# Mutations in a minibinder against a bacterial HTH hxlR-type domain-containing protein

Target, HTH hxlR-type domain-containing protein: MKSKNPKKLAGGCAFRQTLDMLEGKWKFAIIHSLLQHGTLRFKTLERDVAGITPRMLIKELKLLEAHGIVSRQAYATVPPTVEYTLTECGRTLAPIVQAIEEWGLKNQAVISGSLDAQE

Starting binder: SSLEDDIMDIFAFYMYLGPVAYEGEFLRSLRGVLRRDGSPEIRAAIRYAKRLYREALAEEREELAAAAQ

Modelled complex:
């Protein structure tokens, strides 16, 4: 393992660190939803990300906020409301998300074969 | 319904503030929703949110205890 300066990233380190930041089942789905819809309330975002639980959504949103990808706006109304949107940095992921979606559309046979095995 | 959305916003709001310190405020906010609509659907949504909150409280208390010792 090569040592790296925490204040400076080489190209290979940047790729791996970006993957670590965005890893998991849910982060790209959340980003995709916010790219499509802009600002969403918590429950609306949960409904749009099929299969996520509220507790997992909280965990993922905290990570995405900590990484500077998602912005959370909380209003101390009665009752309180919470909204989520992509930051400027988060919106720059749009070409990556689009490429994932386009690849999936072009490779339907691969995806369909895996889904048939799983049901 | 918008009231189910309100219930989950209350959950999300207090999860970020610190669920251990703010349980009373969370429950008070849910009672406000219940006063507006006491239907079985809203009562069920409130029970669900309370369950989620209690599970998160237990998890956070375990994490804090582990960090202390």
């Amino acid at each position: 393992m090569k040592s790296k300066n925490p204040k400076k990233l080489a190209g290979g380190c940047a790729f791996r660190q970006t993957l670590d930041m965005l890893e998991g089942k849910w982060k790209f789905a959340i980003i995709h939803s916010l790219l499509q819809h802009g600002t969403l309330r918590f429950k609306t975002l949960e409904r749009d990300v099929a299969g996520i639980t509220p507790r997992m959504l909280i965990k993922e949103l905290k990570l995405l906020e900590a990484h500077g990808i998602v912005s959370r706006q909380a209003y101390a109304t009665v009752p309180p409301t919470v909204e989520y949107t992509l930051t400027e940095c988060g919106r720059t992921l749009a070409p990556i998300v689009q490429a994932i979606e386009e690849w999936g559309l072009k490779n339907q046979a691969v995806i369909s074969g895996s889904l048939d095995a799983q049901e | 319904s918008s009231l189910e959305d309100d219930i989950m916003d209350i959950f999300a709001f207090y999860m970020y503030l610190g669920p251990v310190a703010y349980e009373g405020e969370f429950l008070r906010s849910l009672r406000g929703v219940l006063r507006r609509d006491g239907s079985p659907e809203i009562r069920a949504a409130i029970r669900y949110a309370k369950r989620l909150y209690r599970e998160a409280l237990a998890e956070e208390r375990e994490e804090l205890a582990a960090a202390a010792q």

All structures, and all judgments of whether a mutation raised, lowered or preserved binding, were computed rather than measured.

## Design 1: D9->L

Engineered into the starting binder, the D9->L mutation greatly loosened predicted binding. In helix 1 of the binder, D9 had formed a salt bridge with target R41, rested against T81 and hydrogen-bonded to the backbone of V82. With leucine there, no reliable complex was obtained. Leucine is close to aspartate in shape but can make neither polar interaction, which probably explained the loss. The starting binder remained the parent, meaning the best design so far and the base for the next.

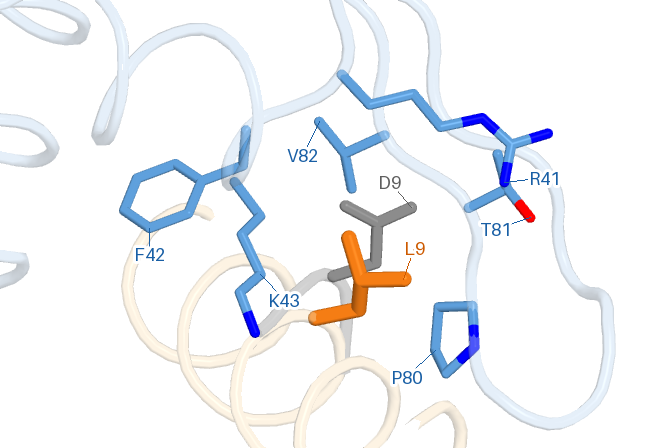
D9->L beside target R41, T81 and V82, with the old side chain in gray, the new one in orange and target residues in blue. Dashes in these pictures mark polar contacts in a single prediction; the description keeps to bonds found in a majority of the models.

## Design 2: S2->D/A12->W

Binding was examined for the S2->D/A12->W variant, and the predicted result was a large loss relative to the parent. Binder S2 had only grazed target R41, while A12, further along helix 1, had sat against target F42. The variant could not be placed with confidence. A tryptophan crowding a space suited to alanine seemed the likelier cause, although the mutations were not separated. Neither was kept.

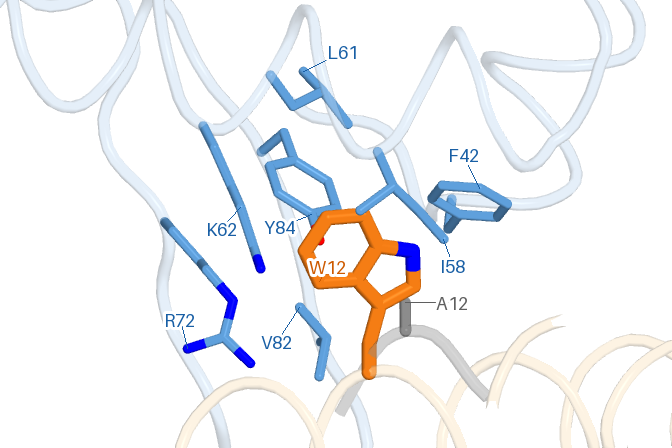
A12->W among target F42, I58, L61, V82 and Y84.

## Design 3: F13->I

The F13->I variant's predicted affinity rose above the parent's. In helix 1, F13 had touched target A74, P80 and V82; isoleucine kept P80 and V82 and exchanged A74 for T81. Elsewhere, binder D9 gained packing against target V82, binder V33 met target P79, and binder R36 hydrogen-bonded to the backbone of target V78, although binder F11 lost target F42. The smaller, branched side chain may have let both helices settle closer to this loop and strand of the target. This design became the parent.

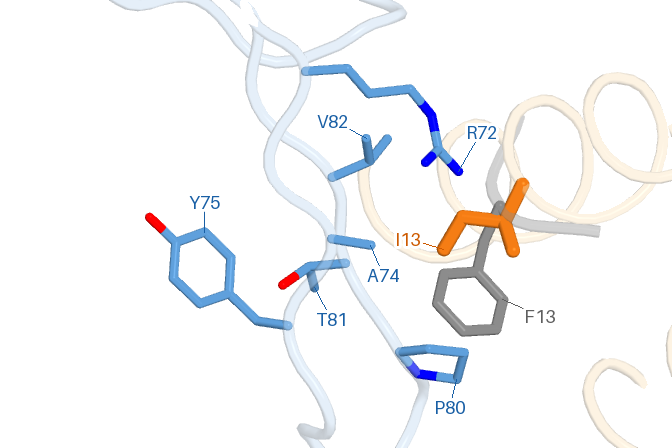
F13->I with target A74, P80, T81 and V82.

## Design 4: D6->F/Y16->E

Computationally, the binder carrying D6->F/Y16->E bound very unfavorably compared with the parent. Binder D6 had paired with target R41 and lain against P79. At the other end of helix 1, Y16 had contacted target K62, E65 and R72, with hydrogen bonds to the first two. No dependable binding arrangement emerged for the variant. Phenylalanine could not replace the salt bridge, and glutamate may have been repelled by target E65, but the damage could not be divided between them. The pair was discarded.

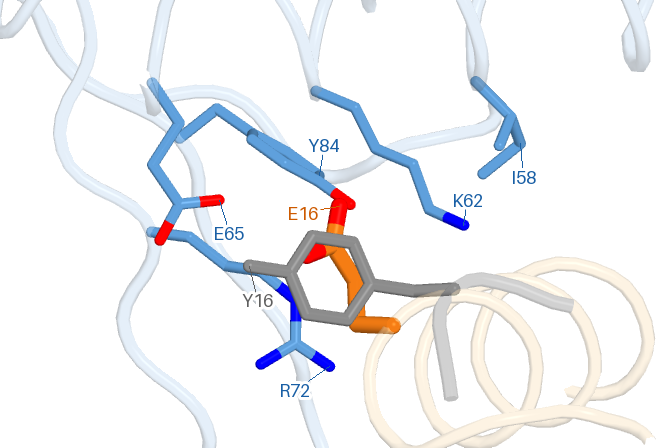
Y16->E with target K62, E65 and R72.

## Design 5: E62->A

The E62->A variant: no predicted gain, no predicted loss. Binder position 62, in helix 3, made no lasting contact with the target as either glutamate or alanine, so its charge appeared dispensable. The parent was unchanged.

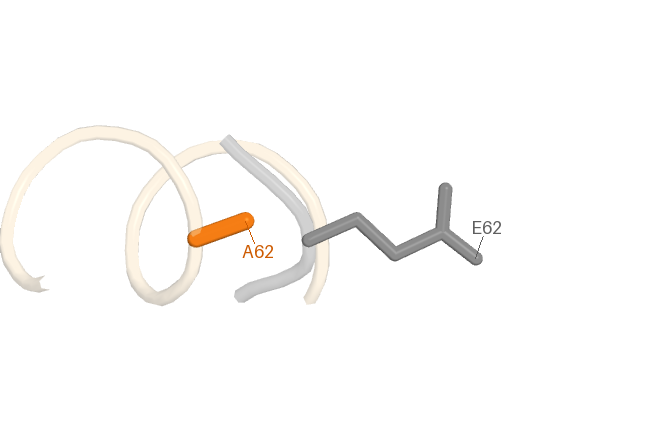
Binder E62->A, with no target residue close enough to draw.

## Design 6: D6->G/A56->E

In simulations of the complex, the D6->G/A56->E variant was predicted to bind less favorably than the parent. Glycine in helix 1 gave up the salt bridge to target R41 and only brushed R41, P79 and P80. In helix 3, E56 kept alanine's contact with target R55 and added a salt bridge to it. The new charge pair apparently did not make up for the lost one, and glycine may also have weakened the helix, though this design alone isolated neither mutation. It was set aside.

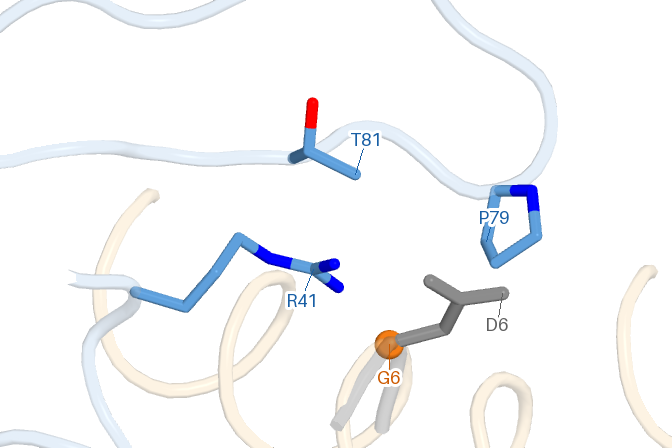
D6->G with target R41, P79 and T81.

## Design 7: G38->P

Introduced into the parent, the G38->P mutation preserved predicted binding. Neither residue at this binder loop position held a contact with the target, though binder Y48 picked up target P54. The loop seemed to accept the more rigid proline without benefit, and the mutation was not carried forward.

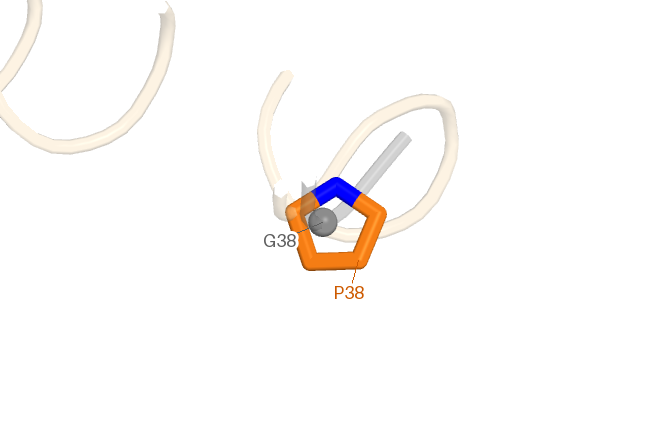
Binder G38->P, with no target residue within drawing range.

## Design 8: A58->E

When binding was computed for the A58->E variant, the result was parity with the parent. This helix 3 position stayed out of the interface before and after. The hydrogen bond from binder R36 to the backbone of target V78 disappeared, suggesting that it contributed little. The parent kept A58.

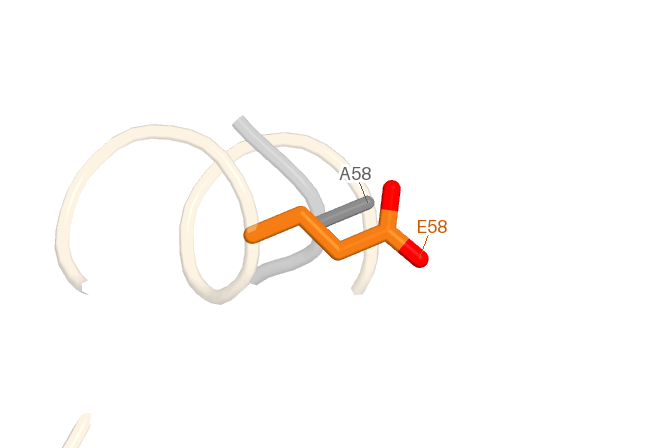
Binder A58->E, with no target residue near enough to show.

## Design 9: Y16->T

The Y16->T variant's affinity was predicted to climb above that of the parent. The helix 1 tyrosine had packed against target K62, E65 and R72, with a backbone hydrogen bond to K62 and another hydrogen bond to E65. Threonine retained only the R72 contact, so the contacts did not explain the gain. Possibly a small, neutral side chain was easier to accommodate among these charged residues than a bulky ring. The new parent carried F13->I/Y16->T.

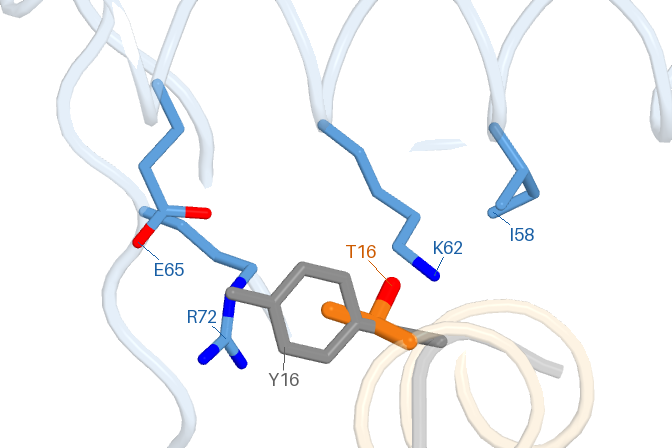
Y16->T beside target I58, K62, E65 and R72.

## Design 10: S29->D

Computationally, the binder carrying S29->D bound comparably to the parent. In helix 2, serine had skimmed target P80, and aspartate made fuller contact with it. A proline ring offers a carboxylate no charged partner, which may be why the closer fit earned nothing. The mutation was not retained.

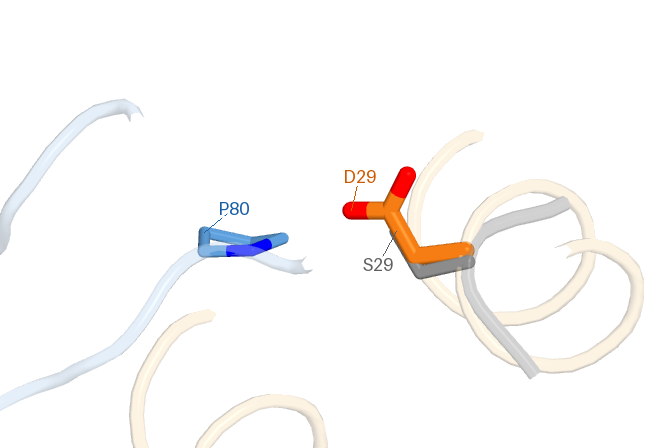
S29->D next to target P80.

## Design 11: M8->H/R36->K

The M8->H/R36->K variant was one to drop, predicted to bind worse than the parent. In helix 1, M8 had reached target F42, K43 and P54, whereas histidine reached only K43. In helix 2, lysine preserved arginine's hydrogen bond to the backbone of target V78. Binder D5 also lost its salt bridge to target R47. Replacing flexible, nonpolar methionine with a polar ring seemed the more likely cost, but neither mutation was tested alone.

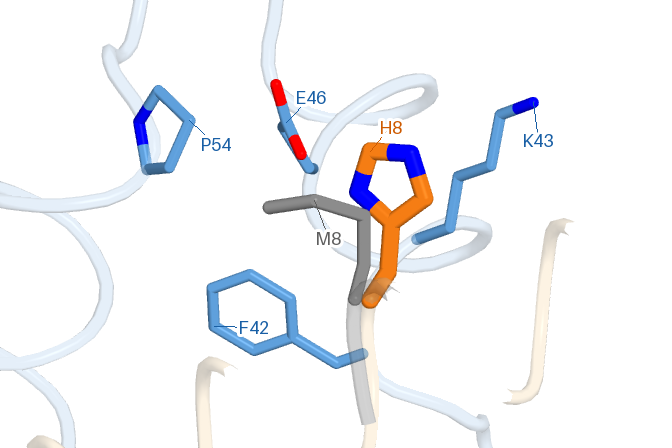
M8->H with target F42, K43, E46 and P54.

## Design 12: E25->K/S29->D

In simulations with the target, the E25->K/S29->D variant was predicted to bind as favorably as the parent. Both positions lay in helix 2. Residue 25 made no steady contact with either charge, and D29 again leaned on target P80 more than serine had. The salt bridge between binder D5 and target R47 was lost, here without evident cost. The parent stayed as it was.

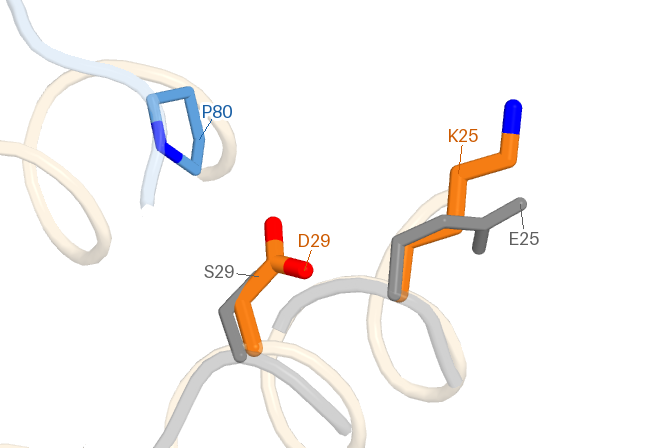
E25->K/S29->D, with target P80.

## Design 13: F11->D/A56->Q

Built into the parent, the F11->D/A56->Q mutations sharply weakened predicted binding. Binder F11 in helix 1 had rested on target P54, while A56 in helix 3 had scarcely reached target R55. The variant yielded no trustworthy complex. Putting a charge where an aromatic ring had covered nonpolar surface was the more plausible cause, though a contribution from glutamine was not excluded. Both mutations were dropped.

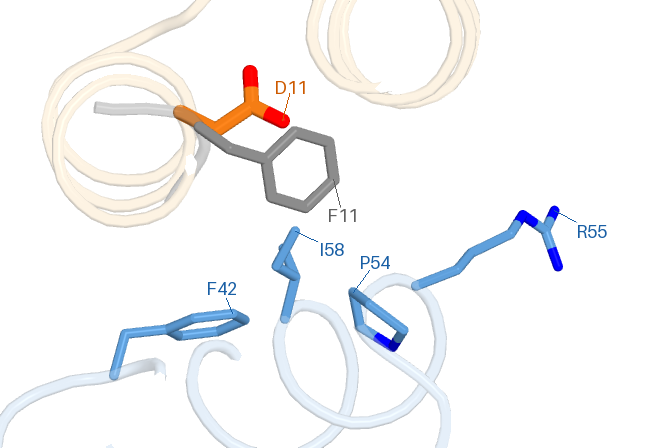
F11->D with target F42, P54, R55 and I58.

## Design 14: Y48->R

Binding was assessed for the Y48->R variant, and the prediction was a tie with the parent. The helix 3 tyrosine had lain against target P54; arginine instead formed a salt bridge with target E46. The exchange of a nonpolar contact for a charge pair appeared roughly even, and Y48 was retained.

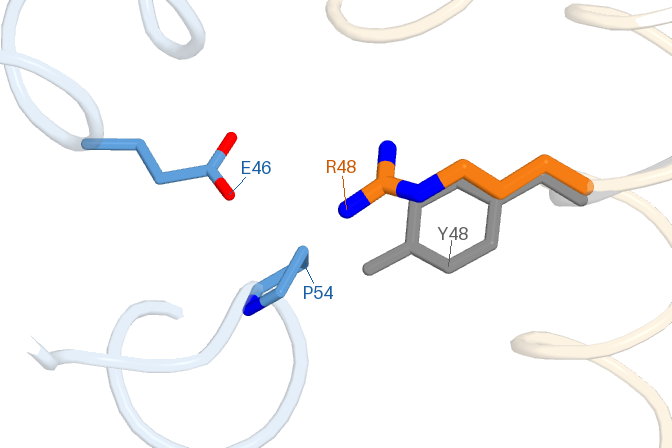
Y48->R with target E46 and P54.

## Design 15: Y14->A

The Y14->A variant's modelled affinity stayed about level with the parent's. Y14 had made only glancing contact with target P80, and alanine made no steady contact. Binder R36 again lost its hydrogen bond to target V78. Although it belonged to helix 1, this ring seemed peripheral to the interface. The mutation was not adopted.

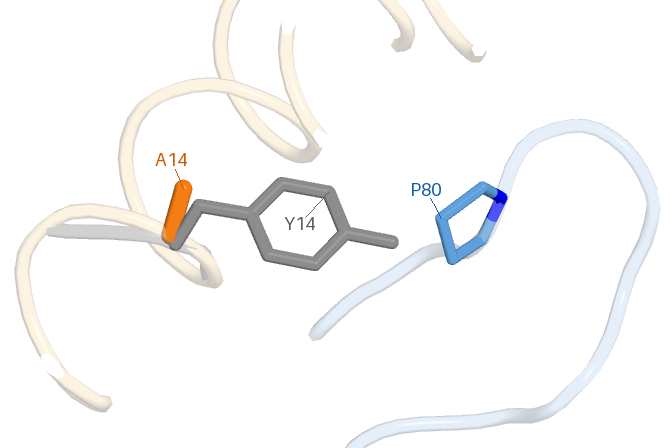
Y14->A near target P80.

## Design 16: M15->V/E25->K

Computationally, the binder carrying M15->V/E25->K bound favorably compared with the parent. Valine in helix 1 kept methionine's contact with target I58, and binder A12 now reached I58 as well. Position 25 in helix 2 still had no steady target contact. Because E25->K had made no difference alongside S29->D, valine was the likelier source of the gain, perhaps because its shorter side chain let the helix approach target I58 more closely. Both mutations passed into the parent.

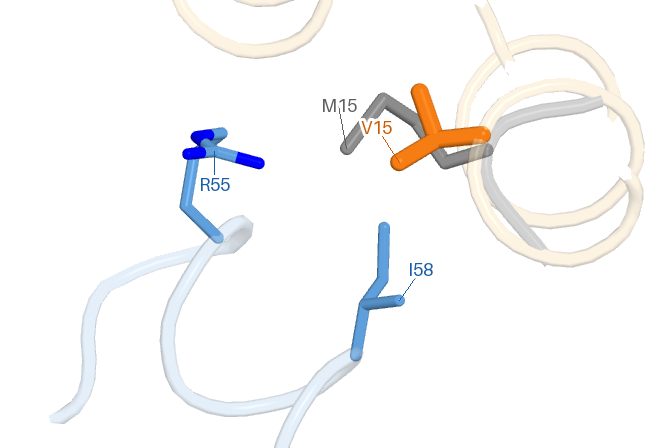
M15->V with target R55 and I58.

## Design 17: D5->T

The D5->T variant: neither gain nor loss in predicted binding. Early in helix 1, D5 had touched target K43 and formed a salt bridge with R47. Threonine contacted target R41 instead, while binder E4 formed a new salt bridge with target K43. The neighboring acid may have compensated, and design 12 had already suggested that the R47 pairing was dispensable. The parent kept D5.

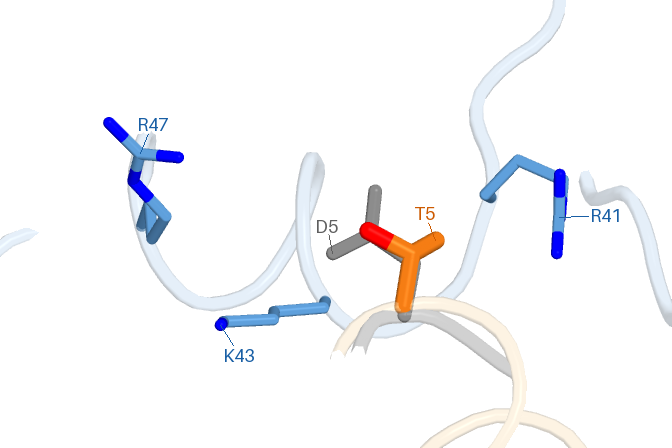
D5->T with target R41, K43 and R47.

## Design 18: A56->E

In the simulated complex, the A56->E variant was predicted to bind about as well as the parent. Where the helix 3 alanine had hardly met target R55, glutamate packed against it and formed salt bridges with both R55 and K59. Binder R36, Y48 and L52 gained contacts with target V78, P54 and R55, respectively, while binder T16 lost one that it made with target K62 in this parent.

The cost of taking water away from the charged groups may have offset the new pairings. The neutral result also pointed to D6->G as the liability in design 6, although the parent had changed since. A56->E was not kept.

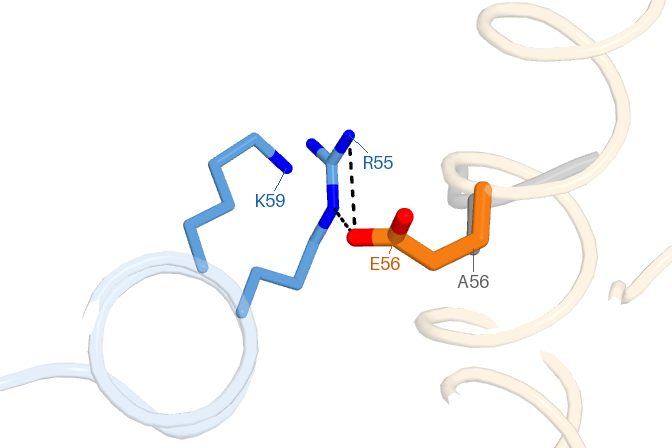
A56->E with target R55 and K59.

## Design 19: V33->I/R36->L

Engineered into the parent, the V33->I/R36->L mutations left predicted binding about the same. In helix 2, isoleucine sat against target P79 as valine had, and leucine gave up arginine's faint contacts with target V78 and P79. Binder L52 gained a contact with target R55. Either branched side chain appeared adequate at position 33, and the pair was not carried forward.

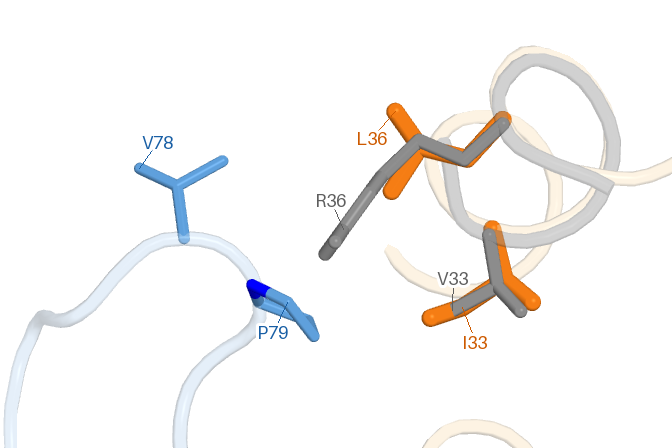
V33->I/R36->L with target V78 and P79.

## Final design: F13->I/M15->V/Y16->T/E25->K

Design 16 was the best overall. It was predicted to bind far better than the starting binder, and its interface was modelled with confidence.

Final binder: SSLEDDIMDIFAIYVTLGPVAYEGKFLRSLRGVLRRDGSPEIRAAIRYAKRLYREALAEEREELAAAAQ

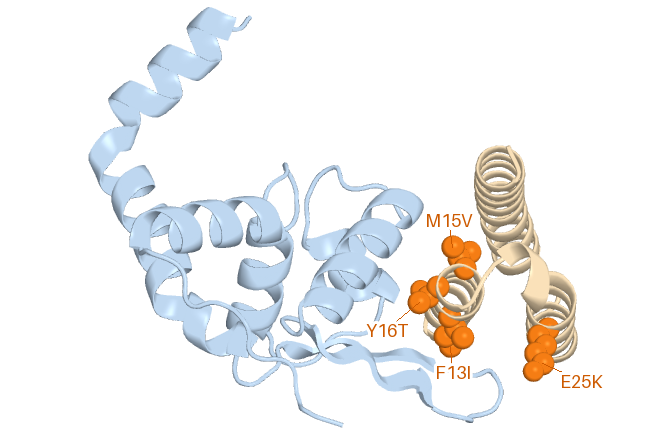
The whole final complex, with the target in pale blue, the binder in pale orange and the side chains of F13->I/M15->V/Y16->T/E25->K as orange spheres.

## What the predictions favored

Binder helix 1 carried most of the interface. The predictions favored aspartates at positions 6 and 9, both paired with target R41, with D9 also hydrogen-bonded to the backbones of target F42 and V82. Around them they favored a nonpolar face: binder M8, F11 and A12 over target F42, P54 and I58, and binder I10 against target P79 and P80, although I10 was never varied. Further along the helix, compact side chains did better than large ones: isoleucine at 13 against target P80, T81 and V82, threonine at 16 beside target K62 and R72, and probably valine at 15 on target I58.

The other helices supported the edges, with binder V33 on target P79, binder L52 on target P54, and binder E59 paired with target R55 and K59. Binder L52 and E59 went untested, and new salt bridges from positions 48 and 56 brought no predicted gain.

The clearest change to avoid was replacing binder D9 with a nonpolar residue such as leucine. On the less direct evidence of paired mutations, the predictions also disfavored removing the acid at 6, placing polar or charged side chains at 8 or 11, and putting a bulky ring at 12.